The target is a type III secretion protein from Alphaproteobacteria, possibly one domain of it.

Target sequence: MKIDPRKLKRAQLLERIRTVERSRSALAASEAEATRRRLFGVAERTRSLARHYARQDDAMTGTDLRGAKAMQDQLQQLCALSEQHAEEAEQRSDATMDELASAERRMRRAEEDRRSLARAIVADLER

Starting nanobody (each chain is numbered sequentially from its first residue): DVQLQASGGGSVQAGGSLRLSCVASQNIDEFFSLGWYRQVPGSQRERVALIIAIRIYYAGSVEGRFTISRDNAKNSIYLQMNNLKPEDSAVYYCRAGNRYYYWGQGTQVTVSS

Predicted structure:
Amino acid sequence: MKIDPRKLKRAQLLERIRTVERSRSALAASEAEATRRRLFGVAERTRSLARHYARQDDAMTGTDLRGAKAMQDQLQQLCALSEQHAEEAEQRSDATMDELASAERRMRRAEEDRRSLARAIVADLER
Amino acid sequence: DVQLQASGGGSVQAGGSLRLSCVASQNIDEFFSLGWYRQVPGSQRERVALIIAIRIYYAGSVEGRFTISRDNAKNSIYLQMNNLKPEDSAVYYCRAGNRYYYWGQGTQVTVSS
């Protein structure tokens, strides 16, 4: 036989490994997207809350304005933080999608290599 | 269903300018994230510019040259691209997002030396 049968077995093992890697990358991408959706929701709700209390505080005067301004500054900081976390989650979701695409390419190449070896072995035997 | 239509691409010499437009089928105030991405065939998609809530972010390679903006009355987002370089050549896509992402059709930008 011109083709070592151990090469086909190794190609089959590599294909299984790449399939597991692709499955793990798909799960990571799904989890990152779910986290992104959650953090977008948090940022949207936090901004809505800050706007609501800012309107209620418009009627305040004098000394009350100093206390209300401090609270308003805190709410604005929470909005900025939640928006930063949402941006970071979007960047992570994009990165995991890129990793999934790469894992899918590696899996397809291993599948093609295994199929090519299998066809070559069959063709050699038919001679 | 949300529709985004991008336009304004074309060919320009290096150092030139283009302005991309993207019109949404619904009020863009309903989106938390509005942005522009670009892709060269065979490469990963690259984020170019993003408005998230009221904050604006740019890729380092375009900072100082590109400006993202919005016009709520026209349901549109824009990308003003100045001092264009050959490496800016790509298909540009607009994207709008809330809990889900919606993509526009691409518009080709070609910058010649």
């Amino acid at each position: 036989m011109k083709i070592d049968p151990r090469k086909l077995k190794r190609a089959q093992l590599l294909e299984r490994i790449r399939t597991v890697e692709r499955s793990r990358s798909a799960l990571a991408a799904s989890e990152a997207e779910a986290t992104r959706r959650r953090l977008f929701g948090v940022a949207e709700r936090t901004r809505s809350l800050a706007r609501h209390y800012a309107r209620q505080d418009d009627a305040m005067t004098g000394t009350d304005l100093r206390g209300a301004k401090a609270m308003q500054d805190q709410l604005q900081q929470l909005c900025a933080l939640s928006e930063q976390h949402a941006e970071e989650a979007e960047q992570r979701s994009d990165a995991t999608m890129d990793e999934l695409a790469s894992a899918e390419r590696r899996m397809r190449r291993a599948e093609e290599d295994r199929r090519s070896l299998a066809r070559a072995i069959v063709a050699d035997l038919e001679r | 269903d949300v529709q985004l239509q991008a336009s304004g691409g074309g060919s320009v010499q290096a150092g030139g300018s283009l302005r991309l437009s993207c019109v949404a089928s619904q009020n863009i105030d309903e989106f938390f994230s509005l942005g522009w991405y670009r892709q060269v065939p065979g490469s990963q998609r690259e984020r170019v510019a993003l408005i998230i809530a009221i904050r604006i972010y740019y890729a380092g390679s375009v900072e100082g040259r590109f400006t993202i903006s919005r016009d709520n009355a026209k349901n549109s987002i824009y990308l003003q691209m100045n001092n264009l370089k050959p490496e800016d050549s790509a298909v540009y896509y607009c994207r709008a997002g809330n809990r889900y992402y919606y993509w526009g059709q691409g518009t080709q930008v070609t910058v010649s030396s």

Every structure described here, and every gain, loss or tie in binding, is a computational estimate, not a laboratory measurement.

The first variant carries three mutations: S to R at position 33 in CDR1, I to F at position 54 in CDR2, and Y to F at position 101 in CDR3. The running best is the starting nanobody itself, and the model cannot place it reliably on the target, so there are no trustworthy contacts to list for the old residues. Predicted interface for S33R, I54F and Y101F against the target: likely worse than that of the running best. The new residues have no dependable placement either. The phenylalanine at 101 gives up tyrosine's hydroxyl, which may cost a polar contact, but with three mutations made together none can be singled out. The starting nanobody stays the running best.

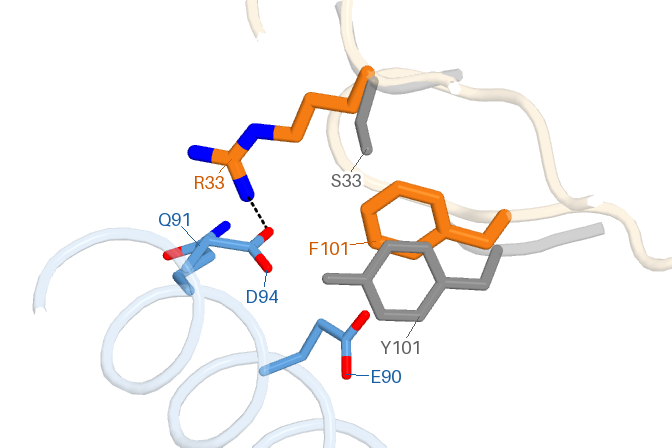
Close-up of S33R and Y101F, with the old binder laid onto the new pose: old side chains gray, new ones orange, and target residues E90, Q91 and D94 blue. These views use one predicted model apiece and draw its polar contacts as dashes; the discussion ignores those that don't recur across predictions.

The second variant makes one mutation, I to L at position 54 in CDR2. The old isoleucine has no dependable contacts to report. The I54L variant is predicted to show binding on par with the running best. The leucine cannot be placed with confidence either, but the two side chains are both greasy and nearly the same size, so a tie is a reasonable result. The mutation is not carried forward.

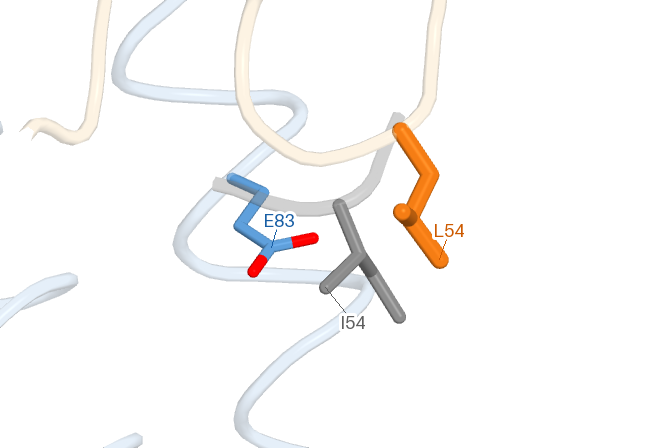
Close-up of I54L, with target residue E83 drawn.

Now N to K at position 98, in CDR3. The asparagine is a mid-sized polar residue whose partners on the target, if any, the model cannot pin down. Checked in silico, N98K looks like a wash. Lysine adds length and a positive charge, yet yields no reliable pose, so the contacts don't show why the added charge neither helps nor hurts. The running best keeps its asparagine.

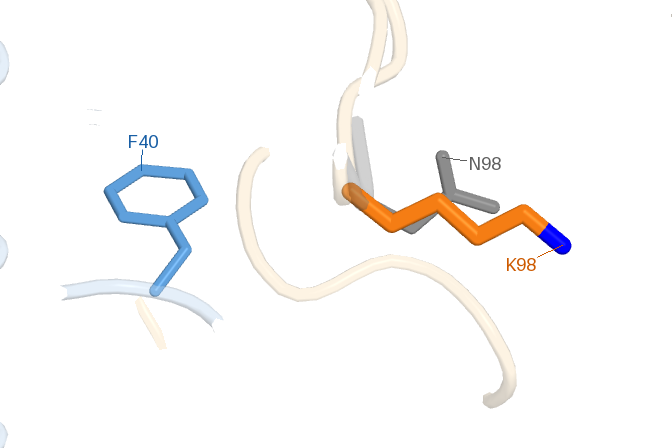
Close-up of N98K, with target residue F40 drawn.

The same position then takes a very different side chain: N to L at position 98. The asparagine it replaces has no contacts that can be trusted. Judged against the running best, the N98L variant's predicted hold on the target is neither firmer nor looser. Leucine is greasy where lysine is charged, and both come out level with asparagine. That suggests the side chain at 98 matters little in this starting design, though no clear pose is available to confirm it. Asparagine stays.

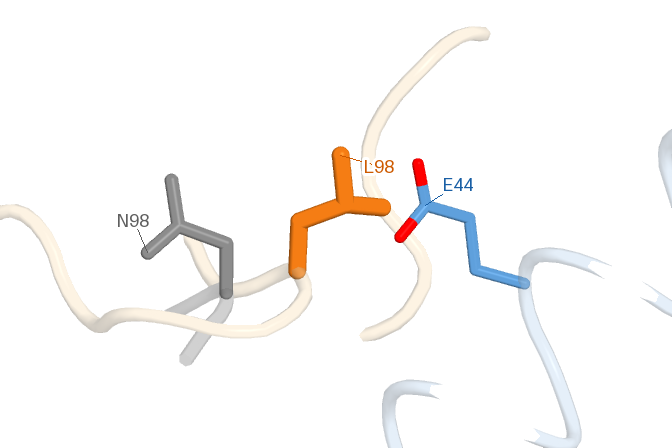
Close-up of N98L, with target residue E44 drawn.

Another CDR3 variant changes R to T at position 95. Where the arginine sits on the target is not reliably modelled. Predicted interface for R95T against the target: likely worse than that of the running best. The threonine has no dependable contacts. The mutation replaces a long, positively charged side chain with a short, neutral one, and the target is rich in acidic residues, so a lost charge attraction is a plausible reason. Arginine remains in the running best.

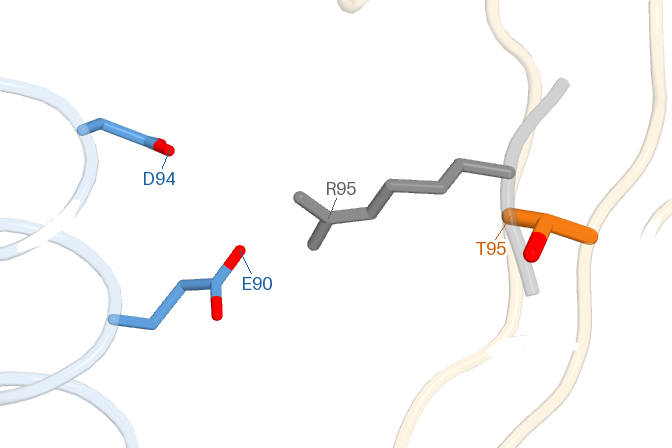
Close-up of R95T, with target residues E90 and D94 drawn.

The next variant combines F to G at position 32 and S to D at position 33, both in CDR1, with Y to R at position 101 in CDR3. None of the three old residues has a trustworthy contact. The F32G, S33D and Y101R variant is predicted to show weaker binding than the running best. The new side chains find no confident placement. Two aromatic rings disappear at once, which may remove useful contact surface, but the trio cannot be split into separate effects. None of it is kept.

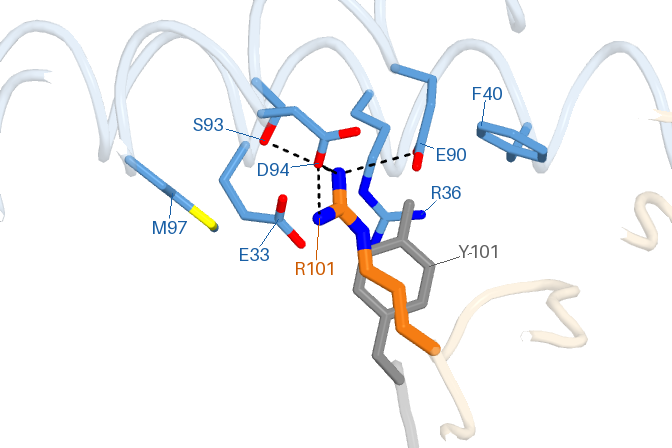
Close-up of Y101R, with target residues E33, R36, F40, E90, S93, D94 and M97 drawn.

At position 99 in CDR3, R becomes Q. The arginine, like its neighbors, lacks a reliable set of contacts in the running best. Checked in silico, R99Q looks like a wash. The glutamine keeps a polar side chain but loses the positive charge, and the tie hints that this charge does little here. Without a settled pose, that is only a hint. The running best is unchanged.

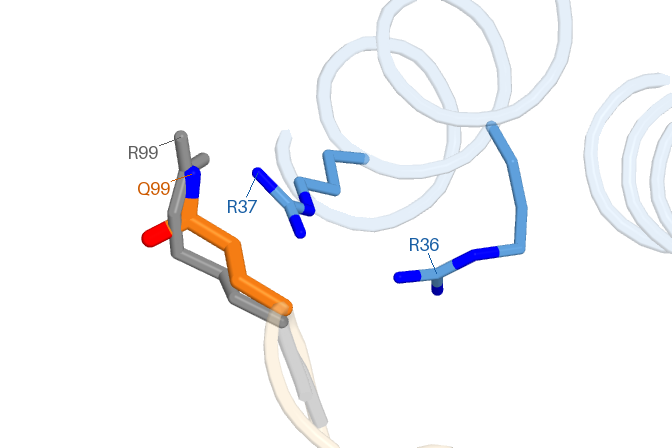
Close-up of R99Q in the starting background, with target residues R36 and R37 drawn.

In CDR2, Y to V at position 57 trades a large aromatic residue for a small greasy one. No dependable contact is known for the tyrosine. Judged against the running best, the Y57V variant's predicted hold on the target is neither firmer nor looser. The valine is no better placed. Losing so much side chain at no predicted cost suggests that position 57 contributes little to the interface. The tyrosine stays.

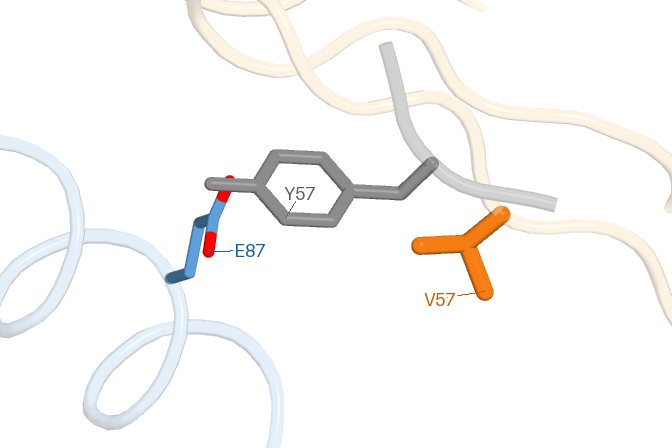
Close-up of Y57V, with target residue E87 drawn.

Three mutations arrive together in the next variant: I to D at position 52 and I to T at position 56, both in CDR2, and Y to S at position 101 in CDR3. The old residues have no contacts worth trusting. Predicted interface for I52D, I56T and Y101S against the target: likely worse than that of the running best. No reliable pose emerges. Aspartate brings a negative charge toward a target rich in glutamates, so repulsion may contribute, but the share of each mutation is unknown. The starting nanobody is still the running best.

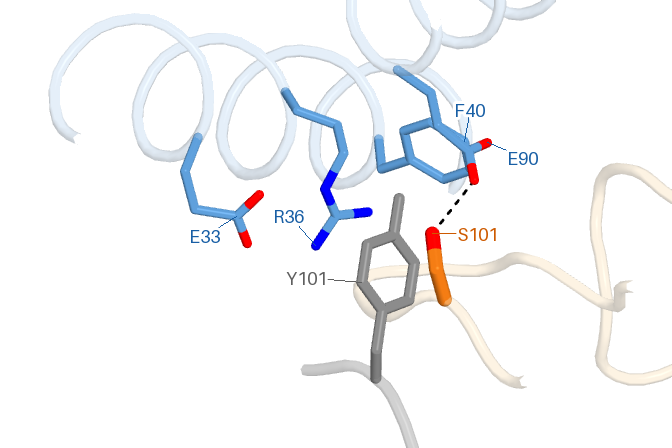
Close-up of Y101S, with target residues E33, R36, F40 and E90 drawn.

At position 53, in the middle of CDR2, A becomes W. The alanine is tiny, and the model gives it no dependable contact. The A53W variant is predicted to show stronger binding than the running best. The tryptophan has a describable site, lying against the target's A43, R47, E83, A86 and E87. Its broad aromatic surface can cover far more of the target than alanine's single methyl group, which probably accounts for the gain. A53W is carried forward.

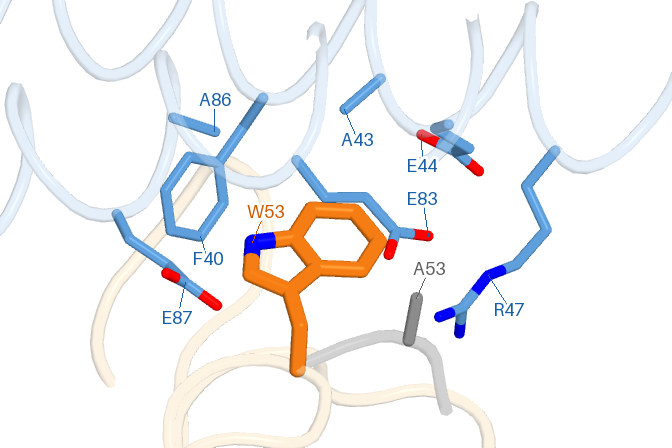
Close-up of A53W, with target residues F40, A43, E44, R47, E83, A86 and E87 drawn.

R to Q at position 99 returns, this time alongside W53. In the new running best, R99 makes a hydrogen bond to the target's R36 through its backbone, not its side chain. Checked in silico, R99Q now looks like a binder downgrade. The glutamine has no reliable contacts. The same mutation was predicted neutral in the starting background, and the arginine's one listed contact doesn't depend on its side chain, so the contacts don't explain the drop. Arginine is kept.

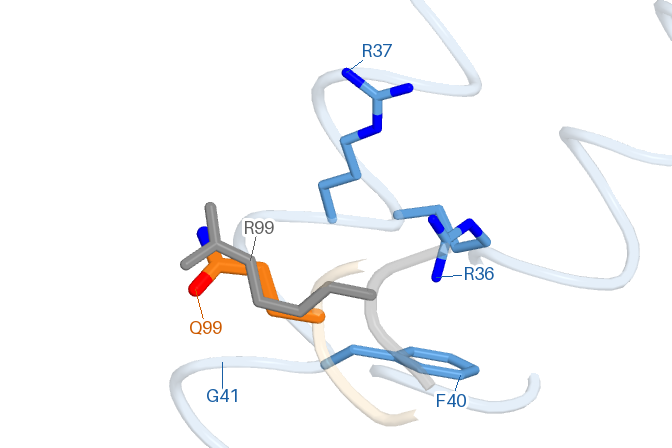
Close-up of R99Q in the W53 background, with target residues R36, R37, F40 and G41 drawn.

In CDR2, I to S at position 52 shrinks a greasy side chain and makes it polar. The isoleucine rests against two acidic target residues, E87 and E90. Judged against the running best, the I52S variant's predicted hold on the target is far firmer. The serine hydrogen-bonds to the target's E87, a better match for an acidic partner than a greasy side chain, which is the likely reason. The surroundings shift as well. The binder's D29 gains salt bridges to the target's R47 and R51 and a backbone hydrogen bond to R47, while F32 leaves E44 and W53 leaves A86 and E87. I52S joins A53W in the running best.

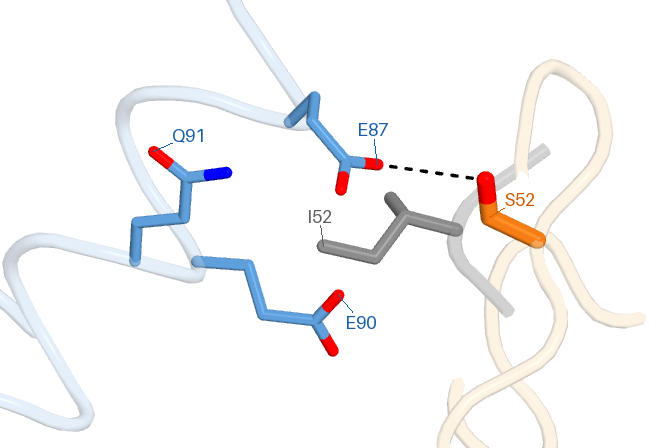
Close-up of I52S, with target residues E87, E90 and Q91 drawn.

Position 99 in CDR3 now changes from R to Y. The arginine's backbone hydrogen-bonds to the target's R36. Predicted interface for R99Y against the target: likely equal to that of the running best. The tyrosine keeps that backbone bond and adds packing against the target's R37. Since the backbone contact survives, a tie is plausible, and the extra ring contact seems to add little. The running best keeps arginine.

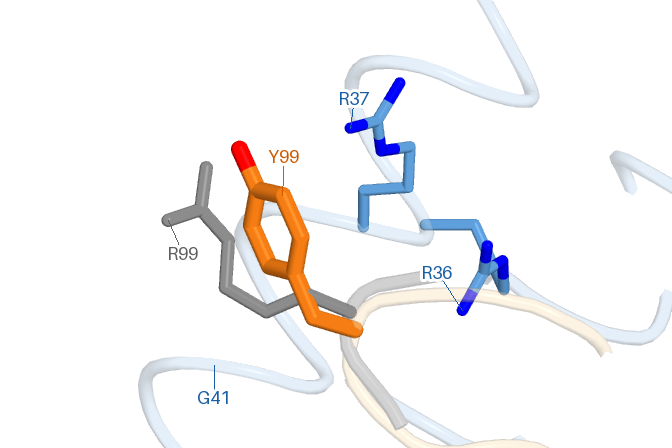
Close-up of R99Y, with target residues R36, R37 and G41 drawn.

The next variant makes three mutations: F to I at position 32 in CDR1, and W to T at position 53 and R to L at position 55 in CDR2. F32 packs against the target's F40, E83, A86 and E87. W53 covers A43, E44, R47 and E83, and R55 both packs against E87 and forms a salt bridge with it. The F32I, W53T and R55L variant is predicted to show far weaker binding than the running best. I32 reaches the target's F40, A43 and E44, T53 makes only a hydrogen bond to E83, and L55 touches E87 without the salt bridge. The binder's D29 also loses its salt bridges to R47 and R51, and a few new contacts nearby don't make up the difference. Lost aromatic surface and lost charge pairing both fit the drop, but the blame can't be divided. All three are dropped.

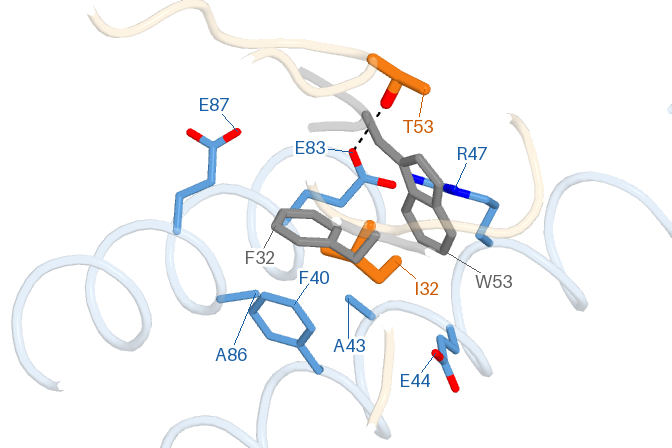
Close-up of F32I and W53T, with target residues F40, A43, E44, R47, E83, A86 and E87 drawn.

Position 32 is then tested alone, F to Y. The phenylalanine packs against the target's F40, E83, A86 and E87. Checked in silico, F32Y looks like a severe binder downgrade. The tyrosine touches only F40 and E44, and the binder's D29 loses its listed contacts with the target's R47 and R51. A new hydrogen bond from the binder's Y101 to the target's R36 doesn't compensate. The two side chains differ by a single hydroxyl, so this pocket probably disfavors added polarity. Phenylalanine stays.

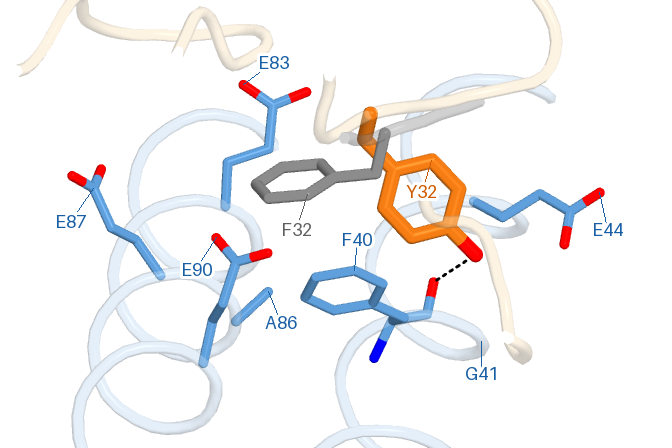
Close-up of F32Y, with target residues F40, G41, E44, E83, A86, E87 and E90 drawn.

Three more mutations come together: L to Y at position 50 and Y to H at position 57, both in CDR2, and G to V at position 97 in CDR3. L50 has only a marginal contact with the target's E90, G97 only a marginal one with F40, and Y57 has no lasting contact at all. Judged against the running best, the L50Y, Y57H and G97V variant's predicted hold on the target is firmer. Y50 packs against and hydrogen-bonds to the target's E87 and E90, V97 packs against E90, and H57 touches nothing steadily. The binder's N98 and R99 also settle against F40, at the cost of a few contacts made by D29, S33 and Y101. Y50's hydroxyl suits acidic partners, which may help, but the mutations were not separated. All three are carried forward.

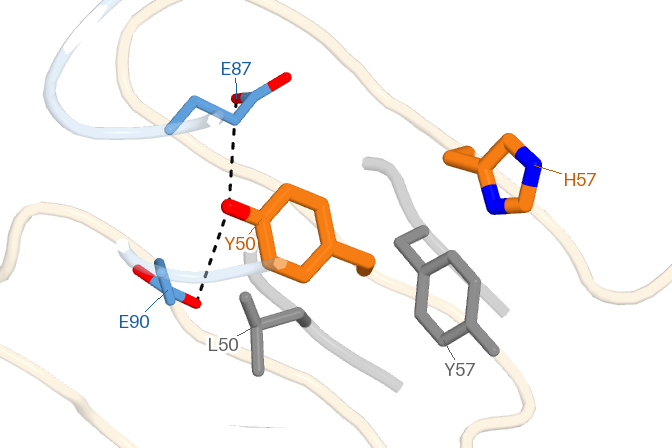
Close-up of L50Y and Y57H, with target residues E87 and E90 drawn.

In CDR1, L to N at position 34 swaps a greasy side chain for a polar one. The leucine has no lasting contact with the target. Predicted interface for L34N against the target: likely equal to that of the running best. The asparagine doesn't reach the target either, which probably explains the tie. Nearby, the binder's I54 picks up packing against the target's Q84 while Y50 loses its hydrogen bond to E87. Leucine is kept.

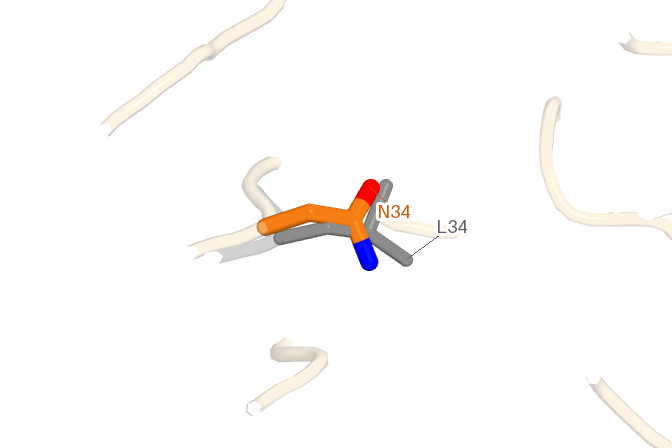
Close-up of L34N, with no target residue close enough to be drawn.

Another variant joins I to T at position 54 and I to T at position 56, both in CDR2, with R to Y at position 99 in CDR3. I54 packs against the target's E83 and E87, I56 has no steady contact, and R99 packs against R37 and F40 while its backbone bonds to R36 and R37. The I54T, I56T and R99Y variant is predicted to show binding on par with the running best. T54 hydrogen-bonds to E83 through both backbone and side chain, T56 touches nothing steadily, and Y99 keeps every contact the arginine had. The binder's S52 and W53 also gain bonds to E83, but Q44 lets go of the target's R105 and Y50 loses its bond to E87. Gains and losses may roughly cancel. None of the three is kept.

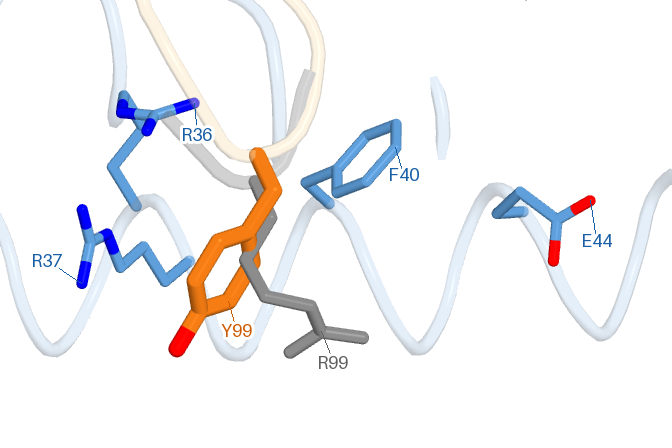
Close-up of R99Y, with target residues R36, R37, F40 and E44 drawn.

The overall best is therefore the starting nanobody with L50Y, I52S, A53W, Y57H and G97V. It is predicted to bind far better than the start, with moderate confidence in its modelled interface.

Final design: DVQLQASGGGSVQAGGSLRLSCVASQNIDEFFSLGWYRQVPGSQRERVAYISWIRIHYAGSVEGRFTISRDNAKNSIYLQMNNLKPEDSAVYYCRAVNRYYYWGQGTQVTVSS

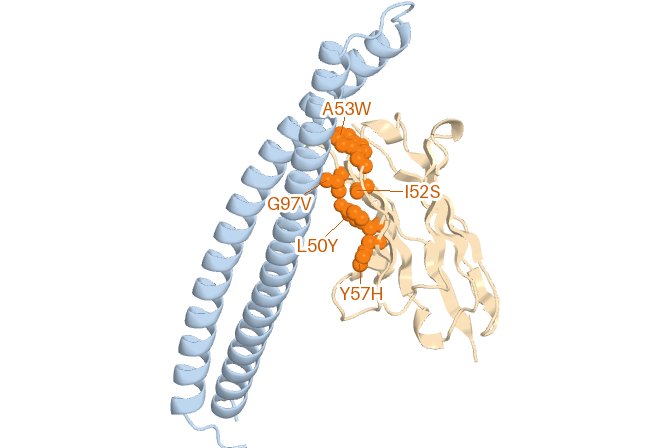
The whole final complex, with the target pale blue, the binder pale orange, and the side chains that differ from the start shown as orange spheres.

The predictions favor a binder that matches two features of this target: a greasy patch around F40, A43 and A86, and the acidic residues beside it, chiefly E83, E87, E90 and D94. Binder positions 32 and 53 cover the patch and want large aromatic side chains. At 32, phenylalanine is clearly favored over even tyrosine. At 53, tryptophan is predicted to beat alanine, while threonine appears only in a losing combination.

Facing the acids, positions 50 and 52 appear to suit side chains that can hydrogen-bond. Serine at 52 is well supported within the predictions because it was tested alone; tyrosine at 50 is less certain because it arrived with two other mutations. Arginine at 95 forms salt bridges with the target's E90 and D94 in the final model, and losing it is predicted to hurt. Arginine at 55 pairs with E87, but its loss was only tested alongside others. D29 supplies the opposite charge for the target's R47 and R51. It was never mutated, though both variants that lost its salt bridges were predicted to fare far worse.

Y101 also looks worth keeping: it touches the target's E33, R36, S93 and D94, and every variant that replaced it was predicted to do worse, though always with other mutations present. Positions 34 and 57 make no steady contact and seem tolerant, as does 98 in the starting background. At 99, tyrosine appears tolerated, but glutamine is predicted to be costly once W53 is in place.

What to avoid, then, is polarity or lost bulk at 32, and loss of the positive charge at 95. More tentatively, the predictions also warn against a negative charge at 52, where the target is already acidic.